The starting design is an 82-residue minibinder that lays three helices against the DUF1559 domain-containing protein from Fimbriiglobus ruber. All structures and binding effects here come from modeling, and none has been tested experimentally.

Target sequence: MQKDGKKLLSWRVQILPYIDQDGLYKKFKLDEPWDSEHNKKVLEENLMPPVYALPGLTKPGEKATHLQVFVGNGAFFDADKPTAIKDVTDGTSNTIMAVNGAKAVPWTKPADIEFDPKADPKTSLLLYDDGYILLFADGSVRFASKNITADTLRKLITRAGGEVVDNRDF

Starting binder sequence: GAETENDRRVRRLNAGYAPAVAREYGGDDAAVERAIRRRERMLREAQAEVRPGDIDKMLAIWMLKPGISIKRNYLAAQRAAR

This is the structural model for those sequences.
Amino acid sequence: MQKDGKKLLSWRVQILPYIDQDGLYKKFKLDEPWDSEHNKKVLEENLMPPVYALPGLTKPGEKATHLQVFVGNGAFFDADKPTAIKDVTDGTSNTIMAVNGAKAVPWTKPADIEFDPKADPKTSLLLYDDGYILLFADGSVRFASKNITADTLRKLITRAGGEVVDNRDF
Amino acid sequence: GAETENDRRVRRLNAGYAPAVAREYGGDDAAVERAIRRRERMLREAQAEVRPGDIDKMLAIWMLKPGISIKRNYLAAQRAAR
């Protein structure tokens, strides 16, 4: 749900029914922002879904997550245009859907990473276990080397088909 | 086949979720197995139905696979402990 062109709640709330968290989903007021009195209370009184945490880093009771998506400028998610699913199906093993952002955000907050195609994307990423966790559109998880080049990472972030990324490149 | 370095890192990451799986399912391994089968069915159905612009379903499809992986890792660890 959006108000004044801004998202009220994170996609992390919207997918709760699909990750066995339907009970938690029903506690939110979907027509109120993440920081309304009601939705803040839901955040405070309930555990963050474990899949939004990182083992060894996220402390018990923590409500902030590093799990975020790149948005805009050809990234998988676009603020203004739907992504063509048919095209993604054929290239989904080479396109990043989600990452761990360097700065944690409250898991209910609609905050993600605006993709800047001219910046080194690594500056937006959390280094975890000596690498970068990349979650691909086909649902696979891979660790990229901390030495991955900015150009290789940009190719993985953008959804443009036909770009070849060798597994040895990351 | 031989396990790659990436496979080892993913397995270690998945193993870190075992306490959460145990809490969620109360140590009922059969319930974990049923949850895996439900998620696999949901994944197949969603992949067949997903349409352009359905961002929530795309994210849900994406989250189903890691969720299956952490549960499978948990069950493998349970079998090894017996």

The binder's first helix runs along the target's strand residues Val141 to Phe143 and the loops bearing Pro55 and Asp129. Its second helix meets the target at Tyr18, Ile19 and Asp20. The third rests on a largely hydrophobic patch that includes the target's Trp11, Ile15, Phe77, Met97 and Leu135. Each round alters the best design so far, called the reference.

The first round pairs two substitutions in the third helix, W62V and I70T. The binder's Trp62 lies against the target's Trp11, Leu67, Met97, Ala98 and Leu135 and hydrogen bonds to the backbone of Phe136, while Ile70 only grazes the target's Val51. The predicted grip on the target is loosened drastically, and the starting design remains the reference. The model cannot place this variant reliably, so there are no new contacts to read, and either substitution or their combination could be responsible.

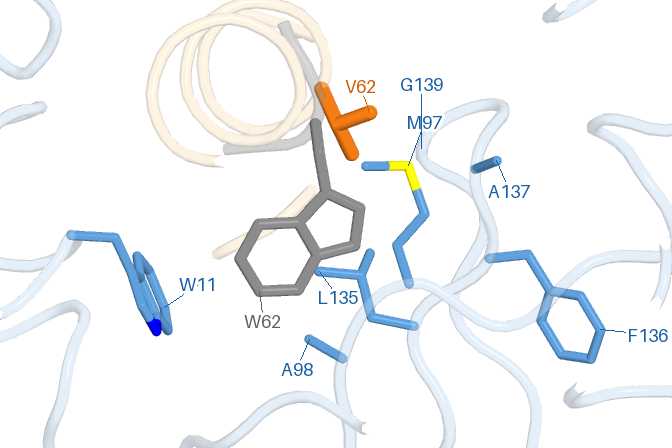
W62V near the target's Trp11, Met97 and Leu135, with the old side chain gray, the new one orange and target residues blue. Each close-up shows one of several predicted models, with close polar atoms joined by dashes; a bond that most other predictions lack is treated as absent in the text.

Next comes I55V, early in the third helix, where the binder's isoleucine touches the target's Phe77. The variant shows a predicted gain in affinity and becomes the reference. Valine keeps the Phe77 contact with one carbon fewer. Elsewhere, the binder's Gln47 and Met63 reach the target's Thr89 and Tyr52, while its Lys65 loses a hydrogen bond to the backbone of Asp138. A smaller side chain may let the helix settle differently.

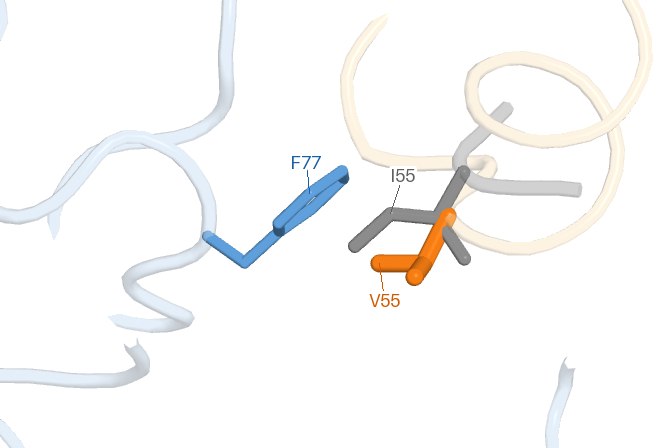
I55V beside the target's Phe77.

W62V now returns alone. In this reference, the binder's Trp62 contacts the target's Met97, Ala98, Leu135 and Ala137 and still bonds to the Phe136 backbone. When valine is introduced, predicted binding improves, and the substitution is carried forward. Val62 gives up Ala98 and the hydrogen bond but holds the other contacts, suggesting that a compact hydrophobic group suits this spot. That casts suspicion on I70T in the first round, although I55V was absent then and may also matter.

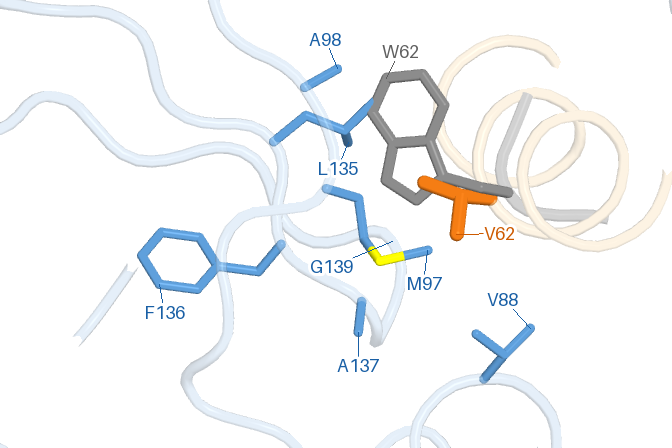
W62V with the target's Met97, Leu135, Phe136 and Ala137.

G26R replaces a glycine in a binder loop that has no lasting contact with the target. The variant is predicted to bind about as well as the reference, which stays. Arginine finds no partner either, so its charge apparently has nothing to act on.

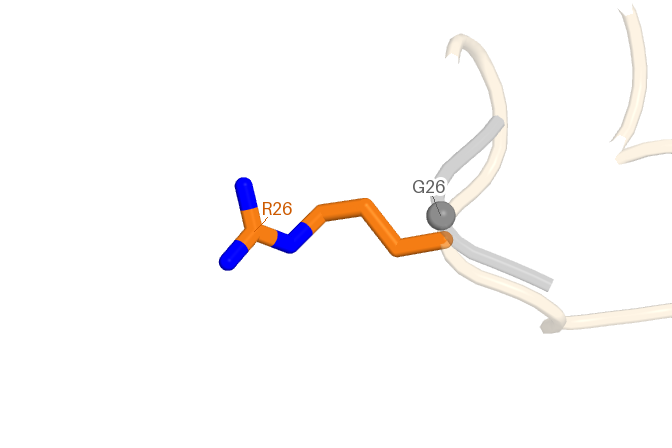
G26R, with no target residue close enough to draw.

The following round combines R9Q and G53D. In the first helix, the binder's Arg9 forms a salt bridge with the target's Asp129, hydrogen bonds to the backbones of Asp129 and Asp130, and leans on Phe143. Gly53, in a binder loop, makes no regular contact. For this variant we'd expect weaker binding, so it is set aside. Gln9 keeps Phe143 and the Asp129 backbone bond but loses the salt bridge and the Asp130 bond. Asp53 touches the target's Pro82, while the binder's Met58 and Ile61 leave Val88. Removing a positive charge beside an acidic loop is a plausible cost, but so is stiffening a glycine loop, and the pair cannot separate the two.

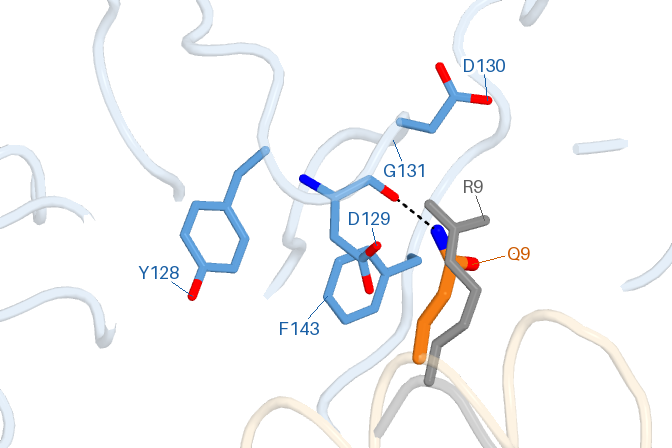
R9Q by the target's Asp129, Asp130 and Phe143.

V10A trims a first-helix side chain that rests on the target's Val141 and Phe143. The computed verdict is no change from the reference, which is retained. Alanine reaches only Phe143, but the binder's Asn6 and Arg9 pick up contacts nearby that may make up the difference.

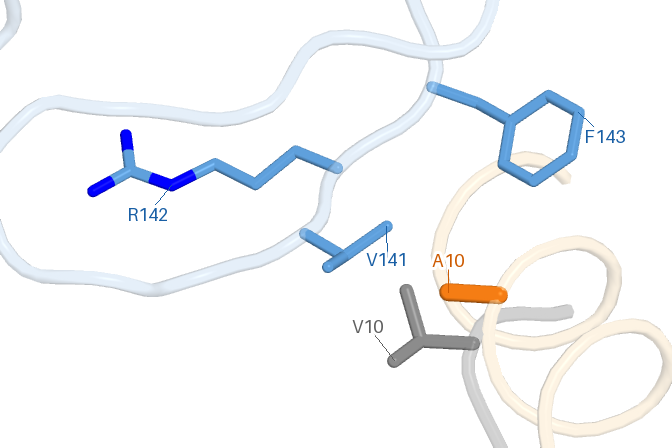
V10A against the target's Val141, Arg142 and Phe143.

Further along that helix, Y17W alters a tyrosine that sits against the target's Pro55 and hydrogen bonds to the backbone of Ala53. The binder's modeled grip is loosened sharply, and the substitution is dropped. Tryptophan touches the target's Pro50, Ala53 and Pro55, but the hydrogen bond is gone. So are the contacts from the binder's Arg39 to the target's Ile19 and from its Asp56 to Gln14. Tyrosine's hydroxyl probably anchors the helix in a way the bulkier ring cannot.

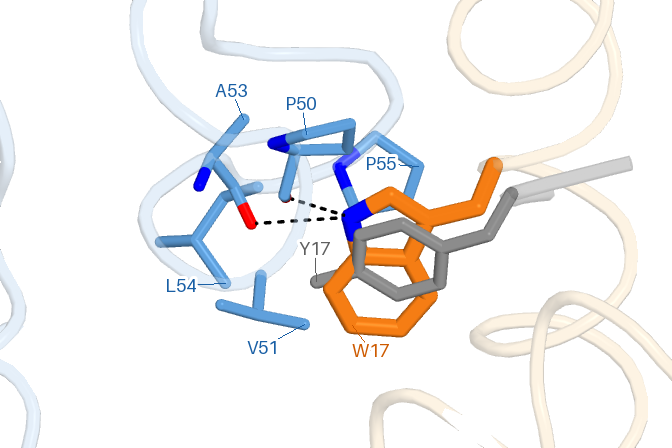
Y17W near the target's Pro50, Ala53 and Pro55.

P66V and N73S arrive together in the third helix. The binder's Pro66 contacts the target's Leu135, whereas Asn73 has no consistent partner. Set against the target, the variant gives a predicted gain in affinity, and both substitutions enter the reference. Val66 stays on Leu135, Ser73 remains free, and the binder's Lys65 gains a hydrogen bond to the backbone of the target's Val88. Replacing proline restores a backbone hydrogen bond donor and may relax the helix, though neither substitution can be credited alone.

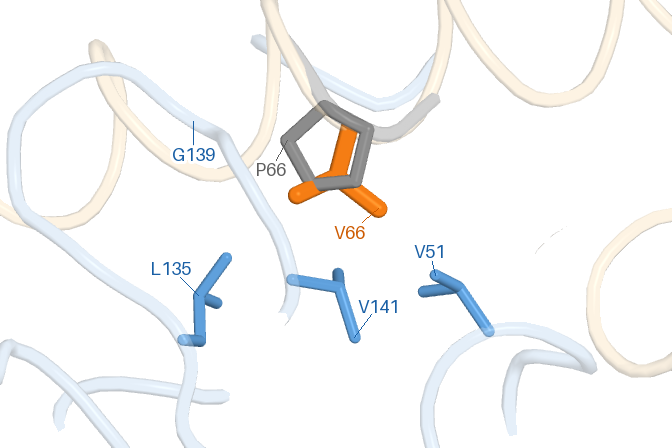
P66V among the target's Val51, Leu135 and Val141.

E24Q neutralizes a first-helix glutamate that lies close to another negative charge, the target's Asp20. When it is introduced, predicted binding is essentially unchanged, and the reference stands. Glutamine just brushes Asp20. The repulsion it removes was perhaps mild, as it often is between charges exposed to water.

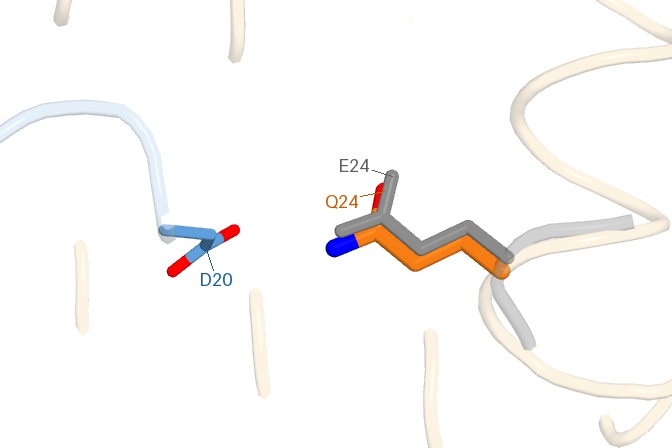
E24Q beside the target's Asp20.

R39Q takes a charge from the second helix, where the binder's Arg39 forms a salt bridge with the target's Asp20 and both touches Ile19 and bonds to its backbone. The variant is modeled to bind about as well and is not adopted. Glutamine trades those interactions for a hydrogen bond to the backbone of the target's Tyr18, which may be enough to compensate.

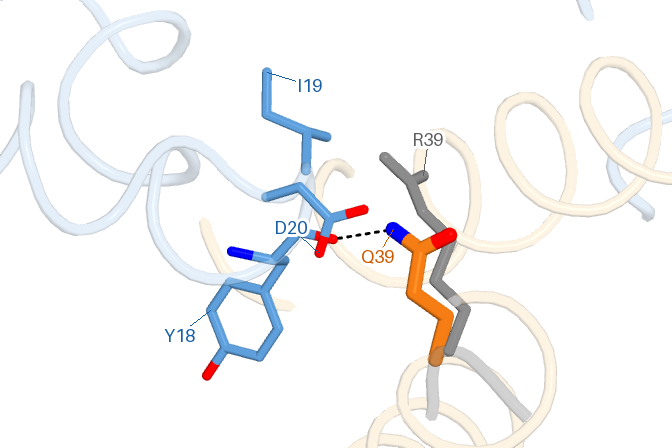
R39Q with the target's Tyr18, Ile19 and Asp20.

V55D revisits the binder position facing the target's Phe77. We'd expect binding on par with the reference, so valine stays. Aspartate still touches Phe77, and the binder's Met58 gains the target's Phe76 and Thr83. Since valine and aspartate fare alike, modest size may matter more here than hydrophobic character.

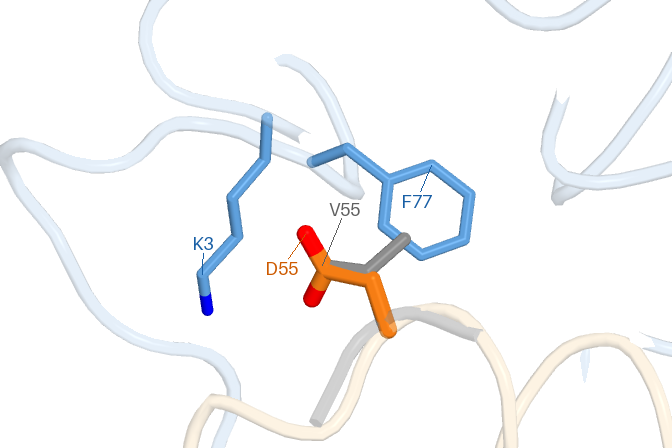
V55D with the target's Lys3 and Phe77.

K57R exchanges one positive side chain for another in the third helix, where lysine makes only glancing contact with the target's Tyr18. The prediction is no change from the reference, which keeps lysine. Arginine lies more fully against Tyr18, and the binder's second helix gains contacts with the target's Asp20, but its Tyr25 loses a hydrogen bond to that aspartate. The gains and losses may cancel.

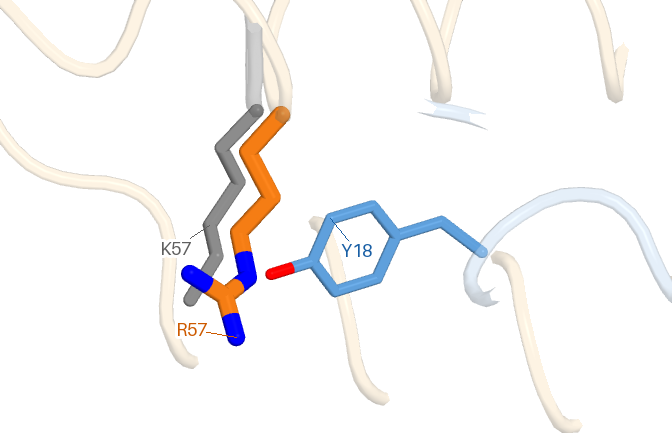
K57R next to the target's Tyr18.

K65R makes the same exchange where the binder's lysine bonds to the backbone of the target's Val88 and touches Asp138 and Gly139. The predicted grip is kept as it was, and so is the reference. Arginine hydrogen bonds to the backbones of the target's Val88, Thr89 and Ala137 while staying against Asp138. The added bonds may do little more than replace bonds to water.

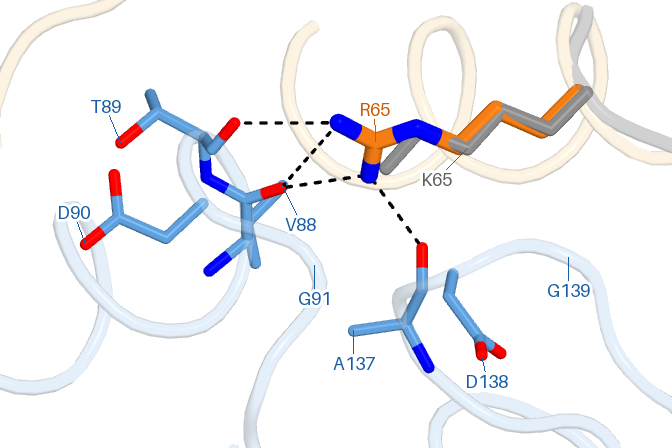
K65R near the target's Val88, Thr89, Ala137 and Asp138.

I61L reshapes a third-helix side chain that rests on the target's Val88. The variant shows no change in computed affinity and is not carried forward. Leucine makes the same contact, suggesting that either branching pattern fits.

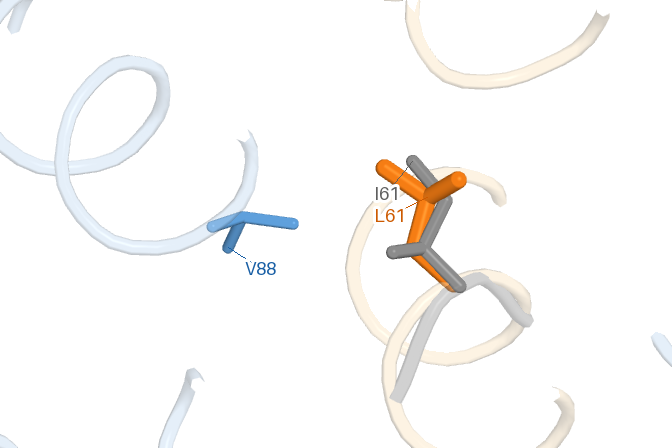
I61L against the target's Val88.

R38Q replaces the other second-helix arginine that forms a salt bridge with the target's Asp20. With this substitution in place, modeled binding is left much as before, and the reference holds. Gln38 has no stable contact, while the binder's Arg39 leaves the target's Ile19 and presses against Asp20. The neighboring arginine may be covering for the lost one.

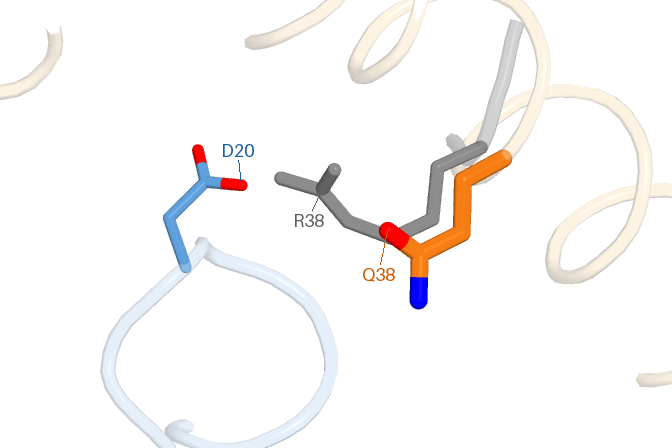
R38Q near the target's Asp20.

A46H enlarges a second-helix residue that only skims the target's Tyr18. The variant is predicted to bind about equally well, so alanine remains. Histidine lies against Tyr18 and hydrogen bonds to its backbone. As with K57R, though, the binder's Tyr17 leaves the target's Pro50 and its Tyr25 loses the bond to Asp20, so added bulk here may simply redistribute contacts.

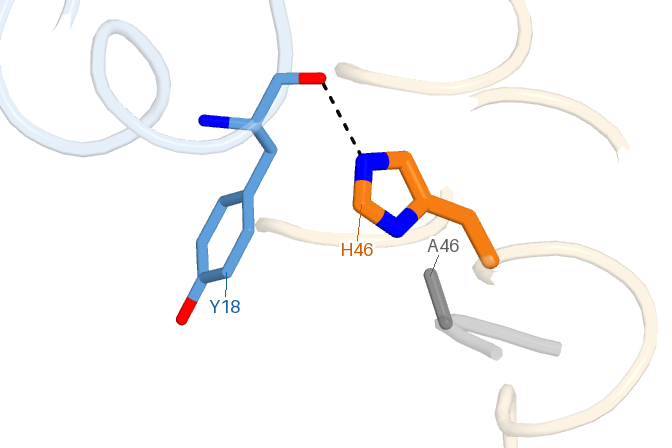
A46H beside the target's Tyr18.

D56L is then combined with I61L in the third helix. The binder's Asp56 forms a salt bridge with the target's Lys7 and touches Trp11 and Gln14, while Ile61 rests on Val88. We'd expect far weaker binding from this variant, and it is discarded. The binder shifts position: Leu56 meets the target's Ile15 instead, Leu61 loses Val88, and the binder's Tyr17 and Ala20 leave Pro50. Because I61L alone made little difference to the same reference, D56L is the likely cause. The salt bridge may help hold the helix in register.

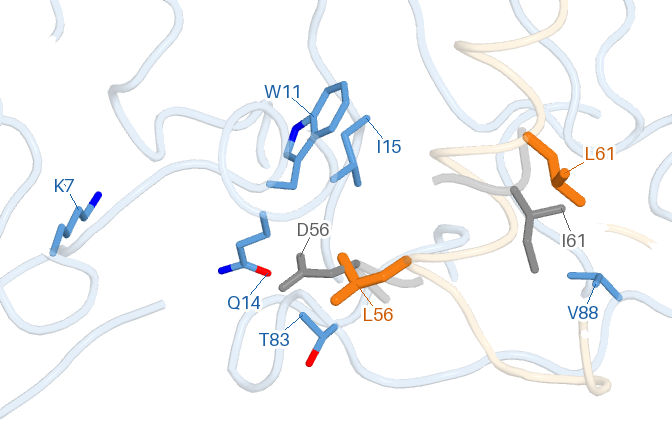
D56L and I61L with the target's Lys7, Trp11, Gln14, Ile15 and Val88.

L59A shortens a third-helix leucine nestled among the target's Trp11, Val69, Phe77 and Met97. The computed result is no appreciable change from the reference, which keeps leucine. Alanine retains Trp11 and Met97, and the binder's Met58 and Met63 gain contacts nearby. Those may offset the loss, though the contacts do not fully explain such tolerance.

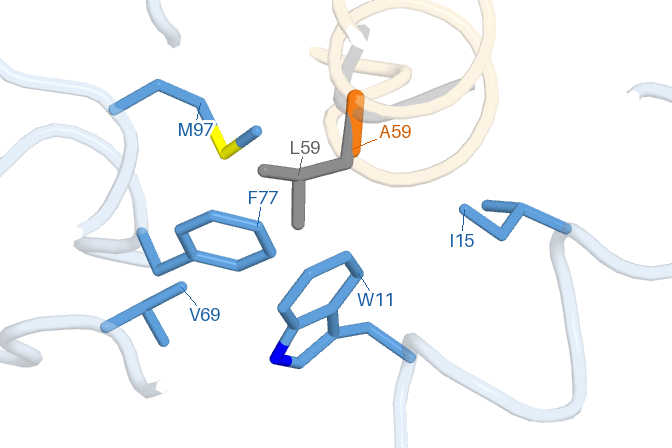
L59A among the target's Trp11, Val69, Phe77 and Met97.

The best design overall carries I55V, W62V, P66V and N73S, all in the third helix. It is predicted to bind far better than the starting design, and its interface is modeled with confidence.

Final binder sequence: GAETENDRRVRRLNAGYAPAVAREYGGDDAAVERAIRRRERMLREAQAEVRPGDVDKMLAIVMLKVGISIKRSYLAAQRAAR

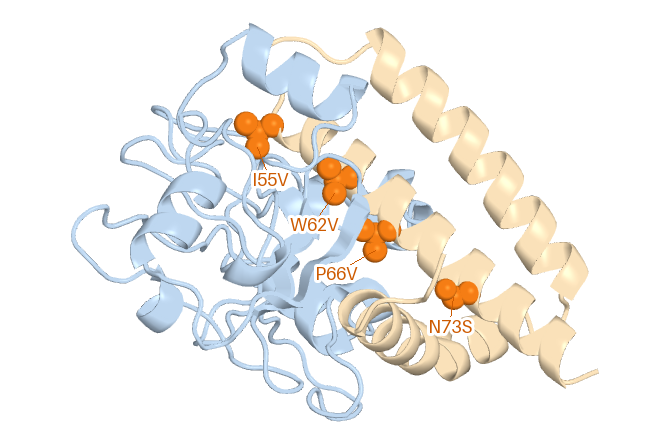
The whole final complex, with the target pale blue, the binder pale orange and side chains that differ from the start as orange spheres.

For this target, the predictions favor a third helix that covers the hydrophobic patch with compact side chains. That means valine or aspartate at binder position 55, facing the target's Phe77, and valine at 62, against Met97 and Leu135. Valine at 66 also meets Leu135, though its support comes only in combination with Ser73.

The predictions also favor two polar anchors on the binder: Tyr17, bonded to the target's Ala53 backbone, and Asp56, paired with the target's Lys7. Avoid tryptophan at 17 and leucine at 56. On less direct evidence, keep the binder's Arg9 by the target's Asp129, and be wary of G53D and I70T. There is more freedom at binder positions 10, 59 and 61, and in the individual charges around the target's Asp20, while extra contacts with its Tyr18 or extra hydrogen bonds from binder position 65 bring no predicted gain.